The target is the Rpn family recombination-promoting nuclease/putative transposase from Microcystis aeruginosa, possibly just one domain of it.

Target sequence: MSPSELSLEPIRADALILLESDQMILHLEFQTDSDPKMSFRMLDYRTRVYRRFPKKTMRQVVIYLKETSSPLVQENAFILPNTRHEYEVLRLWEIAAEEMLGLSGFLPLANLGKTSNRPEILRQVAAKIDNIEGRTEKSNLAAATAILAVLVFK

Starting minibinder: SEIRVYFESKFLDFSFTVKISGSAKDTLEEIYKQAEKKAKKKAKKKKNKEEIKLAILKMQIVYKAFDKNDFDEII

The two are predicted to dock like this:
């Protein structure tokens, strides 16, 4: 094993996604690690959205992918005197993995969920992916599951 | 009616618009297809193929994780 292989940088899944409709804006933040600036970033985007679309409602969600003891992932608001901005937080390791297996939209995330039997969850995810008929969708879901598995097994 | 989609990460950003036509499921499938197309186009121009695959993954997670209640509310 070369020295460069010993210092592998962790895979990061950080991304921002905005979905804008006529009635509302959905703002999603995917986070691998905690970020001390996250609560301020959520407020910052809330004000930018208000300036451009003052009549639209907004839903904001931070999705934490990798389990951590950091108190930062427990924050769900930016707080100053006379200022409070709240947003939603999902910590995937607190959601039962079996619940995500039962929901087709959650299949790639299921291996990040709460379980007492990680190898069994991974086997079930793989089995469900094998049953998918579309070759491109099957390949993408398998790749997604493998990439995300790094967050749990390393 | 339309949905405008913005994606931003360290190495990749893109945006596009899809028409709301039919069910929320059909709309989300079109969002995924356009996101995949945009991300793959960027992959051919850049050497960071792993970041491009992660962008496709994140859009697929949005499609799969939020295709029920969240998109019904946005529509």
């Amino acid at each position: 094993m070369s020295p460069s292989e010993l210092s592998l940088e962790p895979i990061r899944a950080d991304a921002l996604i905005l979905l804008e409709s006529d009635q509302m804006i959905l703002h999603l933040e995917f986070q691998t690690d905690s970020d001390p600036k996250m609560s301020f970033r959520m407020l910052d985007y809330r004000t930018r959205v208000y300036r451009r679309f003052p009549k639209k409602t907004m839903r904001q969600v931070v999705i934490y992918l990798k389990e951590t003891s950091s108190p930062l992932v427990q924050e769900n608001a930016f707080i100053l005197p006379n200022t409070r901005h709240e947003y939603e937080v999902l910590r995937l390791w607190e959601i039962a993995a079996e619940e995500m297996l039962g929901l087709s939209g959650f299949l790639p995330l299921a291996n990040l969920g709460k379980t007492s039997n990680r190898p069994e969850i991974l086997r079930q995810v793989a089995a469900k992916i094998d049953n998918i008929e579309g070759r491109t969708e099957k390949s993408n879901l398998a790749a997604a599951t493998a990439i995300l598995a790094v967050l749990v097994f390393k | 009616s339309e949905i405008r989609v913005y994606f931003e990460s360290k190495f990749l950003d893109f945006s596009f618009t899809v028409k709301i036509s039919g069910s929320a499921k059909d709309t989300l499938e079109e969002i995924y297809k356009q996101a995949e197309k945009k991300a793959k186009k960027k992959a051919k121009k850049k050497k960071n193929k792993e970041e491009i695959k992660l962008a496709i993954l994140k859009m697929q997670i949005v499609y799969k994780a939020f295709d029920k209640n969240d998109f019904d509310e946005i529509i």

Every complex described here is a computed model, and every binding outcome is a prediction rather than a measurement.

## Variant 1: R4Y and I61L

With R4Y and I61L, the binder ranks far lower than the starting design. Originally, R4 in the binder's first strand makes a backbone hydrogen bond to target E20, while I61 in helix 2 rests against target F30 and L109. The variant has no reliable binding pose, so its contacts cannot show which replacement is responsible.

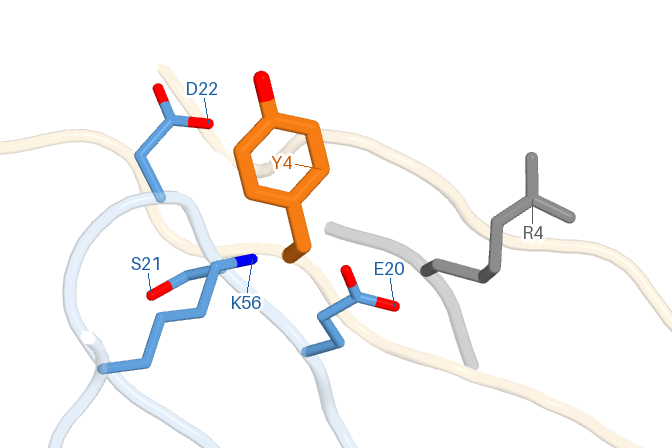
R4Y overlaid on the earlier pose near target E20, S21 and D22, with the old side chain gray, the new one orange and target residues blue. The close-ups each come from a single predicted structure, whose polar contacts are dashed; the text counts only contacts that most of the models share.

## Variant 2: R4Q, Y6E and D70S

Predicted affinity decreases sharply with R4Q, Y6E and D70S. Binder Y6 pairs with the backbone of target L18 and covers its side chain, and D70 in helix 3 forms a salt bridge with target R59. The new pose is uncertain, but trading a ring for a charge beside leucine and removing an ion pair could both be costly.

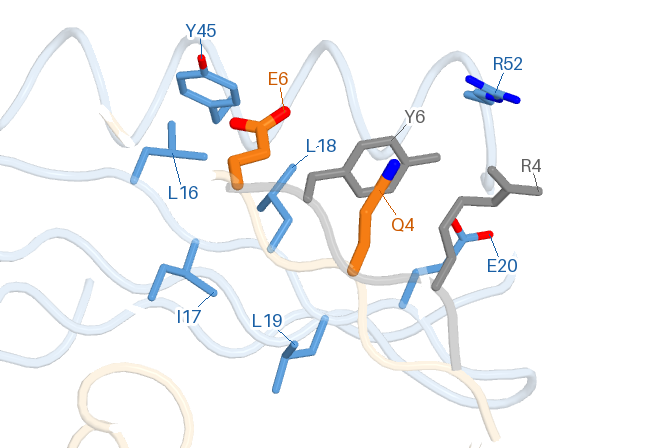
Y6E and R4Q overlaid on the earlier pose near target L16, L18 and E20.

## Variant 3: E36R and V62E

E36R with V62E is predicted to be very damaging. Binder E36 in helix 1 only grazes target T136 and N140, whereas V62 in helix 2 nestles among target I17, L28 and F30. No dependable pose emerges, though a carboxylate in that greasy patch is the likelier problem.

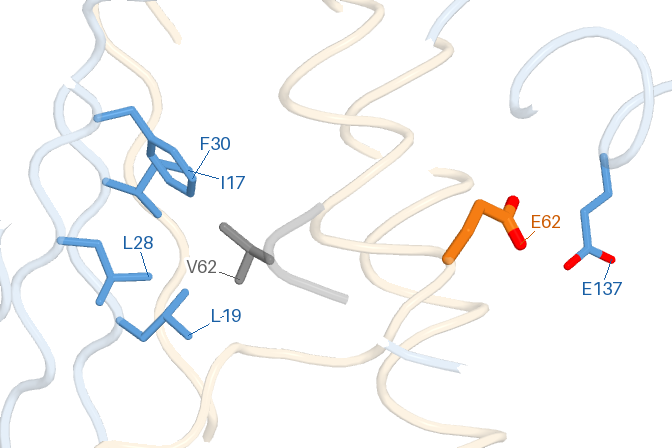
V62E overlaid on the earlier pose near target I17, L28 and F30.

## Variant 4: E36L, K58H and K64P

Together, E36L, K58H and K64P score far below the starting design. Binder K58 hydrogen-bonds to the backbone of target A13 and D14. Binder K64 makes a backbone hydrogen bond to target G105 and a salt bridge to E137. Proline lacks both the charge and the backbone NH, and may distort helix 2, but the uncertain pose leaves this unconfirmed.

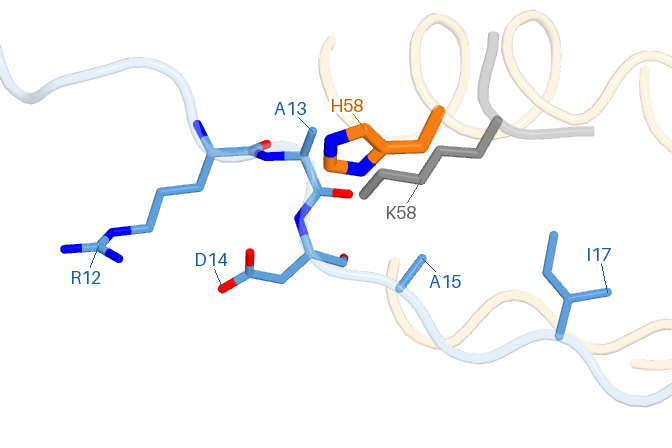
K58H overlaid on the earlier pose near target A13, D14 and A15.

## Variant 5: K58M, M59R and Q60Y

The helix 2 replacements K58M, M59R and Q60Y rank much worse. Methionine cannot reproduce the side-chain hydrogen bonds of binder K58, arginine brings a charge where M59 touches target I17, and tyrosine adds bulk where Q60 meets target N140. Any of these might matter, and the complex is too uncertain to separate them.

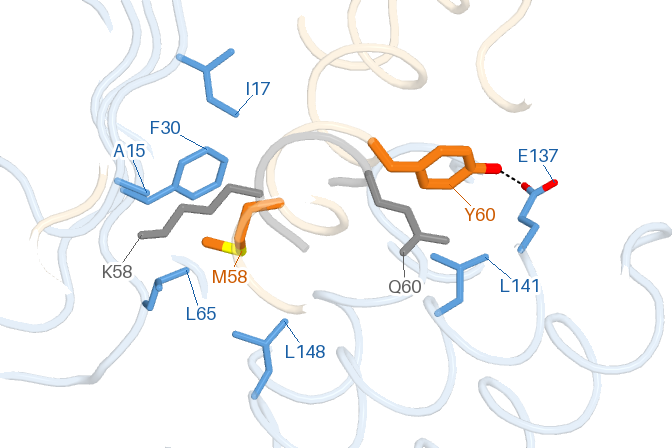
K58M and Q60Y with target A15, I17, F30 and E137.

## Variant 6: Y6R, L54E and I74A

Y6R, L54E and I74A together rank lower. Binder L54 has only marginal contacts, but Y6 covers target L18, and I74 in helix 3 lies against target L19, S21, M24 and L26. Losing this hydrophobic surface is a plausible cause, although the variant cannot be placed with confidence.

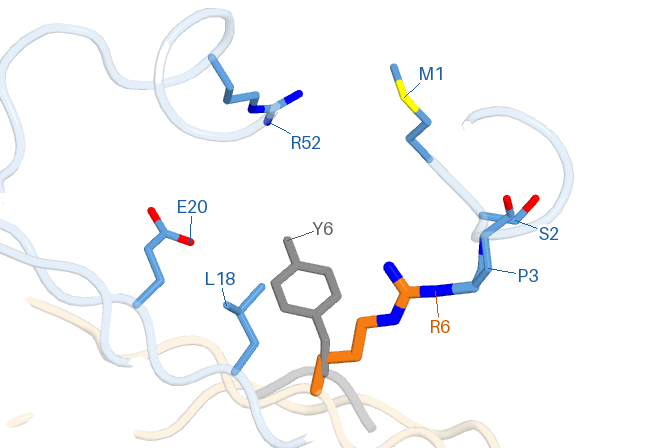
Y6R with target L18, E20 and R52.

## Variant 7: I3T, E8R and I74N

Predicted affinity decreases greatly with I3T, E8R and I74N. Binder I3 brushes target L19, E20 and S21, and E8 pairs with target L16 through the backbone, which arginine could also do. No trustworthy pose results. As in the previous variant, binder I74 loses its large nonpolar side chain, which may contribute.

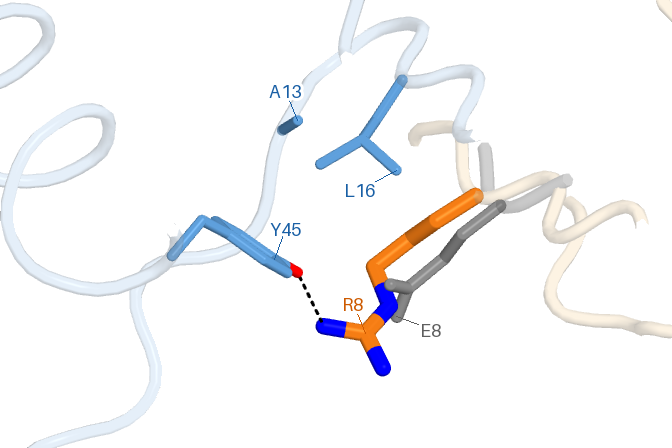
E8R with target A13, L16 and Y45.

## Variant 8: I3R and I61K

The pair I3R and I61K is predicted to be severely damaging. Both turn isoleucines into positively charged residues. Position 61 seems the more sensitive, since a binder lysine there would face target F30 and L109, neither of which can offset its charge. Without a settled pose, that remains an inference.

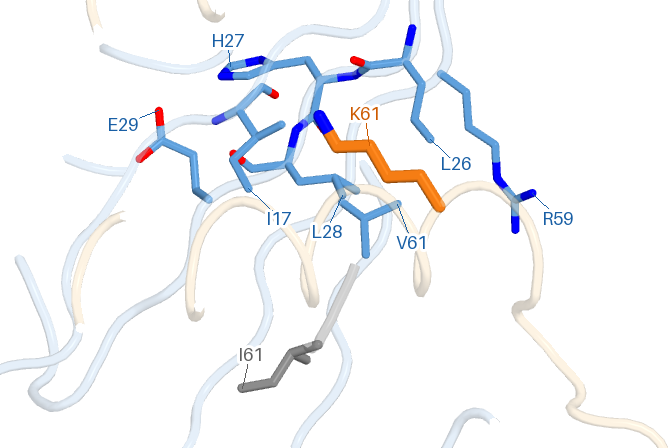
I61K overlaid on the earlier pose, with target I17, L26 and L28.

## Variant 9: Y6F, K58H and I61M

Y6F, K58H and I61M are predicted to be strongly advantageous, and all three carry forward as the best design so far. Binder F6 keeps the backbone bond and side-chain contact with target L18. H58 retains a hydrogen bond to the backbone of target A13, loses the one to D14, and now reaches I17 and F30. M61 keeps target F30 and L109 while adding G105 and P108.

The pose also shifts, bringing binder I3 and V62 against target L19. A histidine ring and a flexible methionine may fill the surface around target F30 better, but no single replacement can take the credit. K58H also appeared in variant 4, so its context evidently matters.

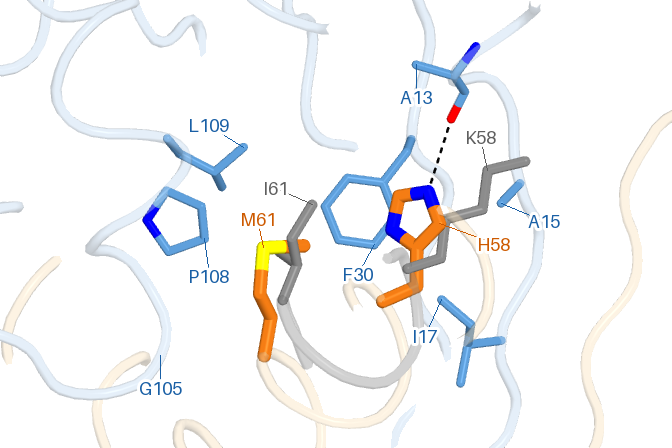
K58H and I61M with target A13, I17, F30, G105, P108 and L109.

## Variant 10: R4K, K64I and E73F

R4K, K64I and E73F score below the best design so far. Binder K4 preserves the contacts with target E20. I64 finds target F106 and L109 but gives up the lysine's contact with S104 and salt bridge with E137. F73 leaves target L103 and only skims M24, while binder I75 loses target V61 and L90. The added hydrophobicity apparently fails to make up for these losses.

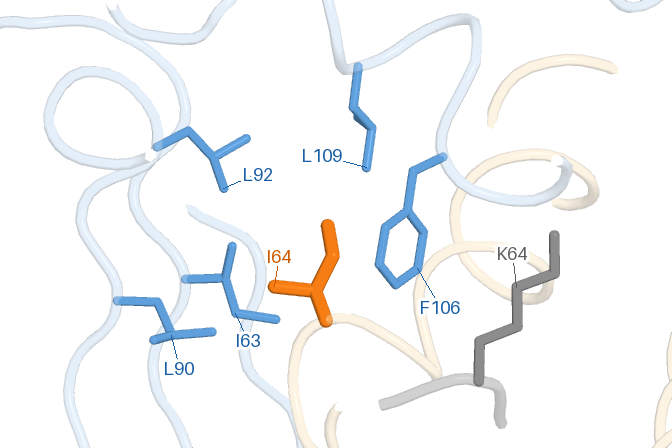
K64I near target F106 and L109, with the old binder overlaid on the new pose.

## Variant 11: I56Y, F66D and D70S

Predicted affinity decreases with I56Y, F66D and D70S. Binder Y56 gains contact with target N140, but D66 holds none of the contacts F66 made with target L19, S21 and M24. In the current pose, binder D70 lies against target L103 and F106 and hydrogen-bonds to the backbone of S104 and G105. S70 bonds to target R59 instead. Two anchors are lost, probably outweighing the new contacts.

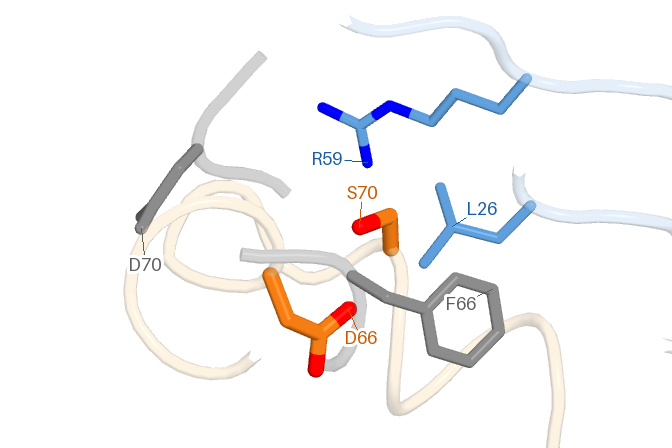
D70S and F66D near target L26 and R59, with the old binder overlaid on the new pose.

## Variant 12: F6Y and D70N

F6Y with D70N ranks worse. The restored binder tyrosine meets target L18 just as phenylalanine does. N70, however, loses the target loop from L103 to F106 and only grazes R59, and the pose shifts. Since serine also lost this loop, aspartate's charge may help it hold the backbone NH groups there, though neither replacement was tested alone.

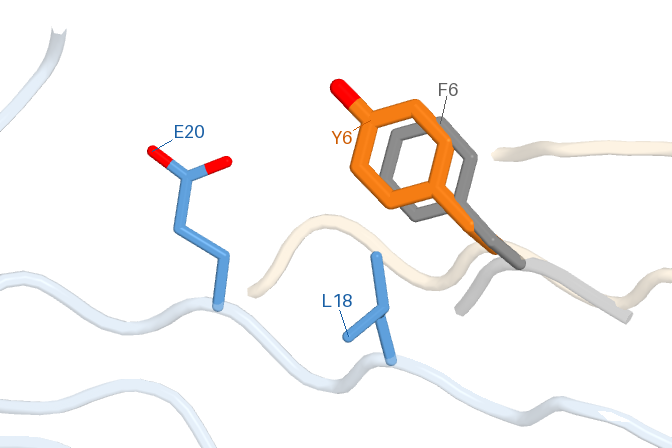
F6Y with target L18 and E20.

## Variant 13: F6H and F66I

Combining F6H and F66I gives a lower-ranking design. Binder H6 keeps both interactions with target L18, though with a smaller, more polar ring. I66 keeps target L19 but exchanges S21 and M24 for L26, and binder F71 loses target V61 and L90. This suggests that the shape at position 66, beyond its hydrophobicity, helps seat helix 3.

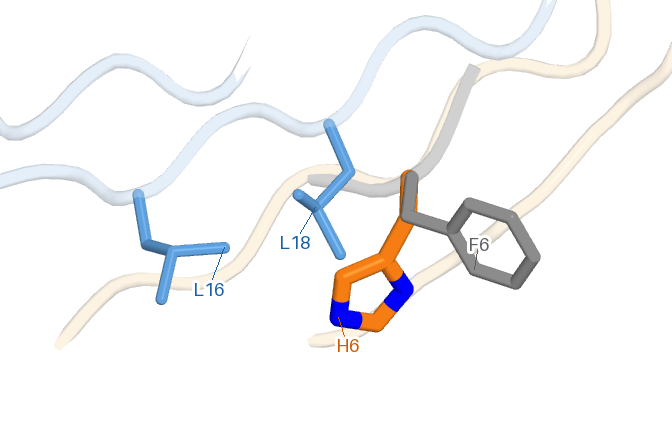
F6H with target L16 and L18.

## Variant 14: K10E and I75L

K10E and I75L are predicted to be tolerated, ranking about level with the best design so far, and are not kept. Binder K10 pairs with target E9 but sits near the like-charged R12. E10 pairs with R12 instead, trading one salt bridge for another. At the binder's C-terminus, leucine touches the same target V61, E88 and L90 as isoleucine.

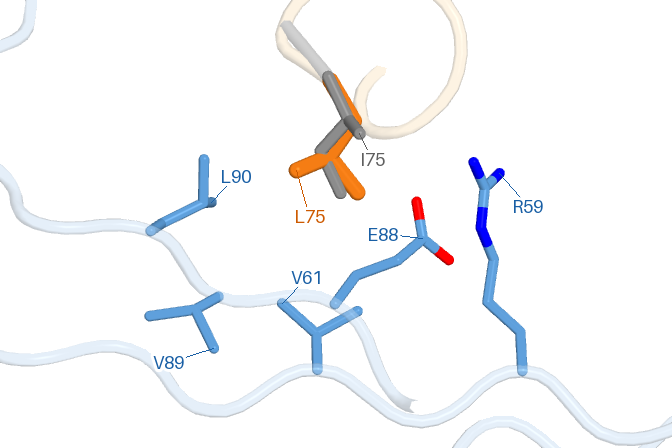
I75L with target V61, E88 and L90.

## Variant 15: F7D, M59D and M61S

F7D, M59D and M61S rank far lower. Binder F7 covers target A15 and I17, M59 also touches I17, and M61 spans target F30, G105, P108 and L109. Two carboxylates and a small serine would strip much of this nonpolar core, which may be why no convincing pose is found.

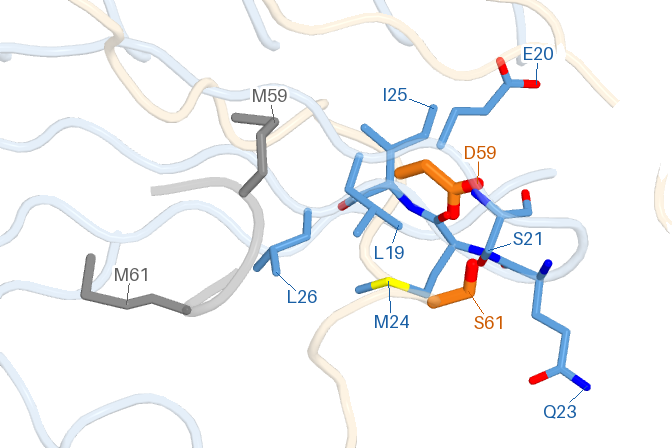
M61S and M59D overlaid on the earlier pose, with target L19, S21, M24 and L26.

## Variant 16: Y32R and L57I

Predicted affinity increases with Y32R and L57I, and both join the best design so far. In helix 1, binder R32 touches target T136 where tyrosine touched E137. In helix 2, I57 keeps target P108 and A144 and adds N140 and L141, while binder K53 gains a hydrogen bond to target S139. A closer fit along this target helix may outweigh binder H58 losing target A13 and A15, though the two replacements cannot be separated.

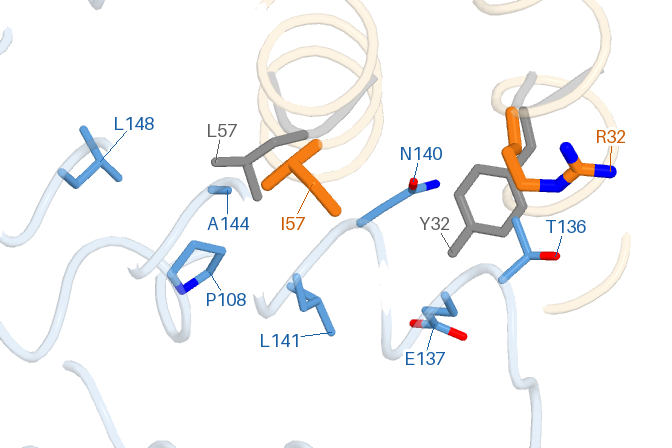
L57I and Y32R with target P108, T136, E137, N140, L141 and A144.

## Variant 17: S9T, Q60A and M61I

With S9T, Q60A and M61I, the binder scores far below the best design so far. Binder T9 gains target A15, and position 60 has no lasting target contact before or after. I61 keeps only target L109, losing F30, G105 and P108, and binder K53 loses its bond to target S139. The shorter reach of isoleucine is the most evident explanation, consistent with variant 9, although the other replacements may contribute.

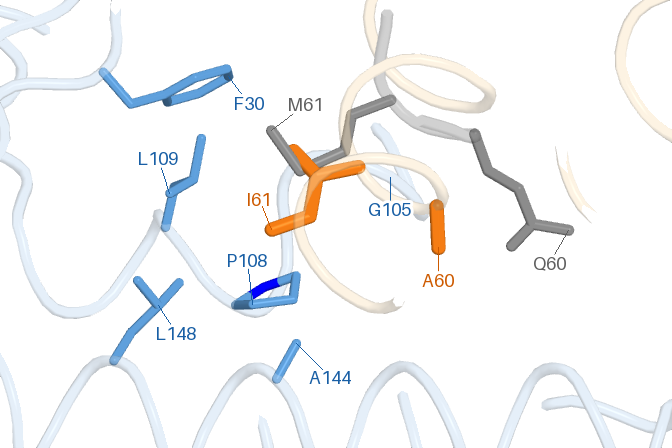
M61I and Q60A with target F30, G105, P108 and L109.

## What the predictions favor

The best design overall is variant 16, carrying Y6F, Y32R, L57I, K58H and I61M. It ranks far higher than the start, and its interface is modeled with confidence.

Final sequence: SEIRVFFESKFLDFSFTVKISGSAKDTLEEIRKQAEKKAKKKAKKKKNKEEIKLAIIHMQMVYKAFDKNDFDEII

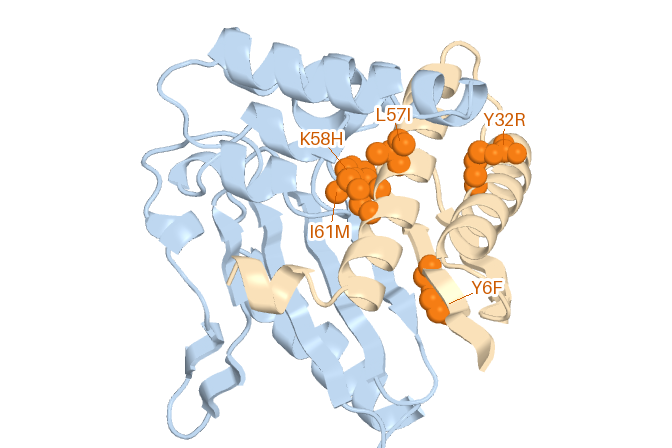
The final complex, with the target pale blue, the binder pale orange and side chains that differ from the start as orange spheres.

The predictions favor a binder strand that pairs through positions 4, 6 and 8 with the backbone of target E20, L18 and L16, with phenylalanines at 6 and 7 covering target L18, A15 and I17. Helix 2 supplies a largely nonpolar core: I57 against target L141 and A144, H58 against F30, the long M61 between F30 and the G105 to L109 stretch, V62 against I17 and L28, and F66 against L19 and M24.

Polar side chains suit specific sites, notably binder D70 at the backbone of target G105 and K53 at target S139. Binder F71, I74 and I75 extend the hydrophobic contact over target L90 and its neighbors, while positions 10 and 75 appear to allow some variation.

Although replacements were only tested in groups, the predictions argue against charged or small polar residues at binder positions 6, 7, 59, 61, 62 and 66, proline within helix 2, shrinking I74, or giving up M61 or D70.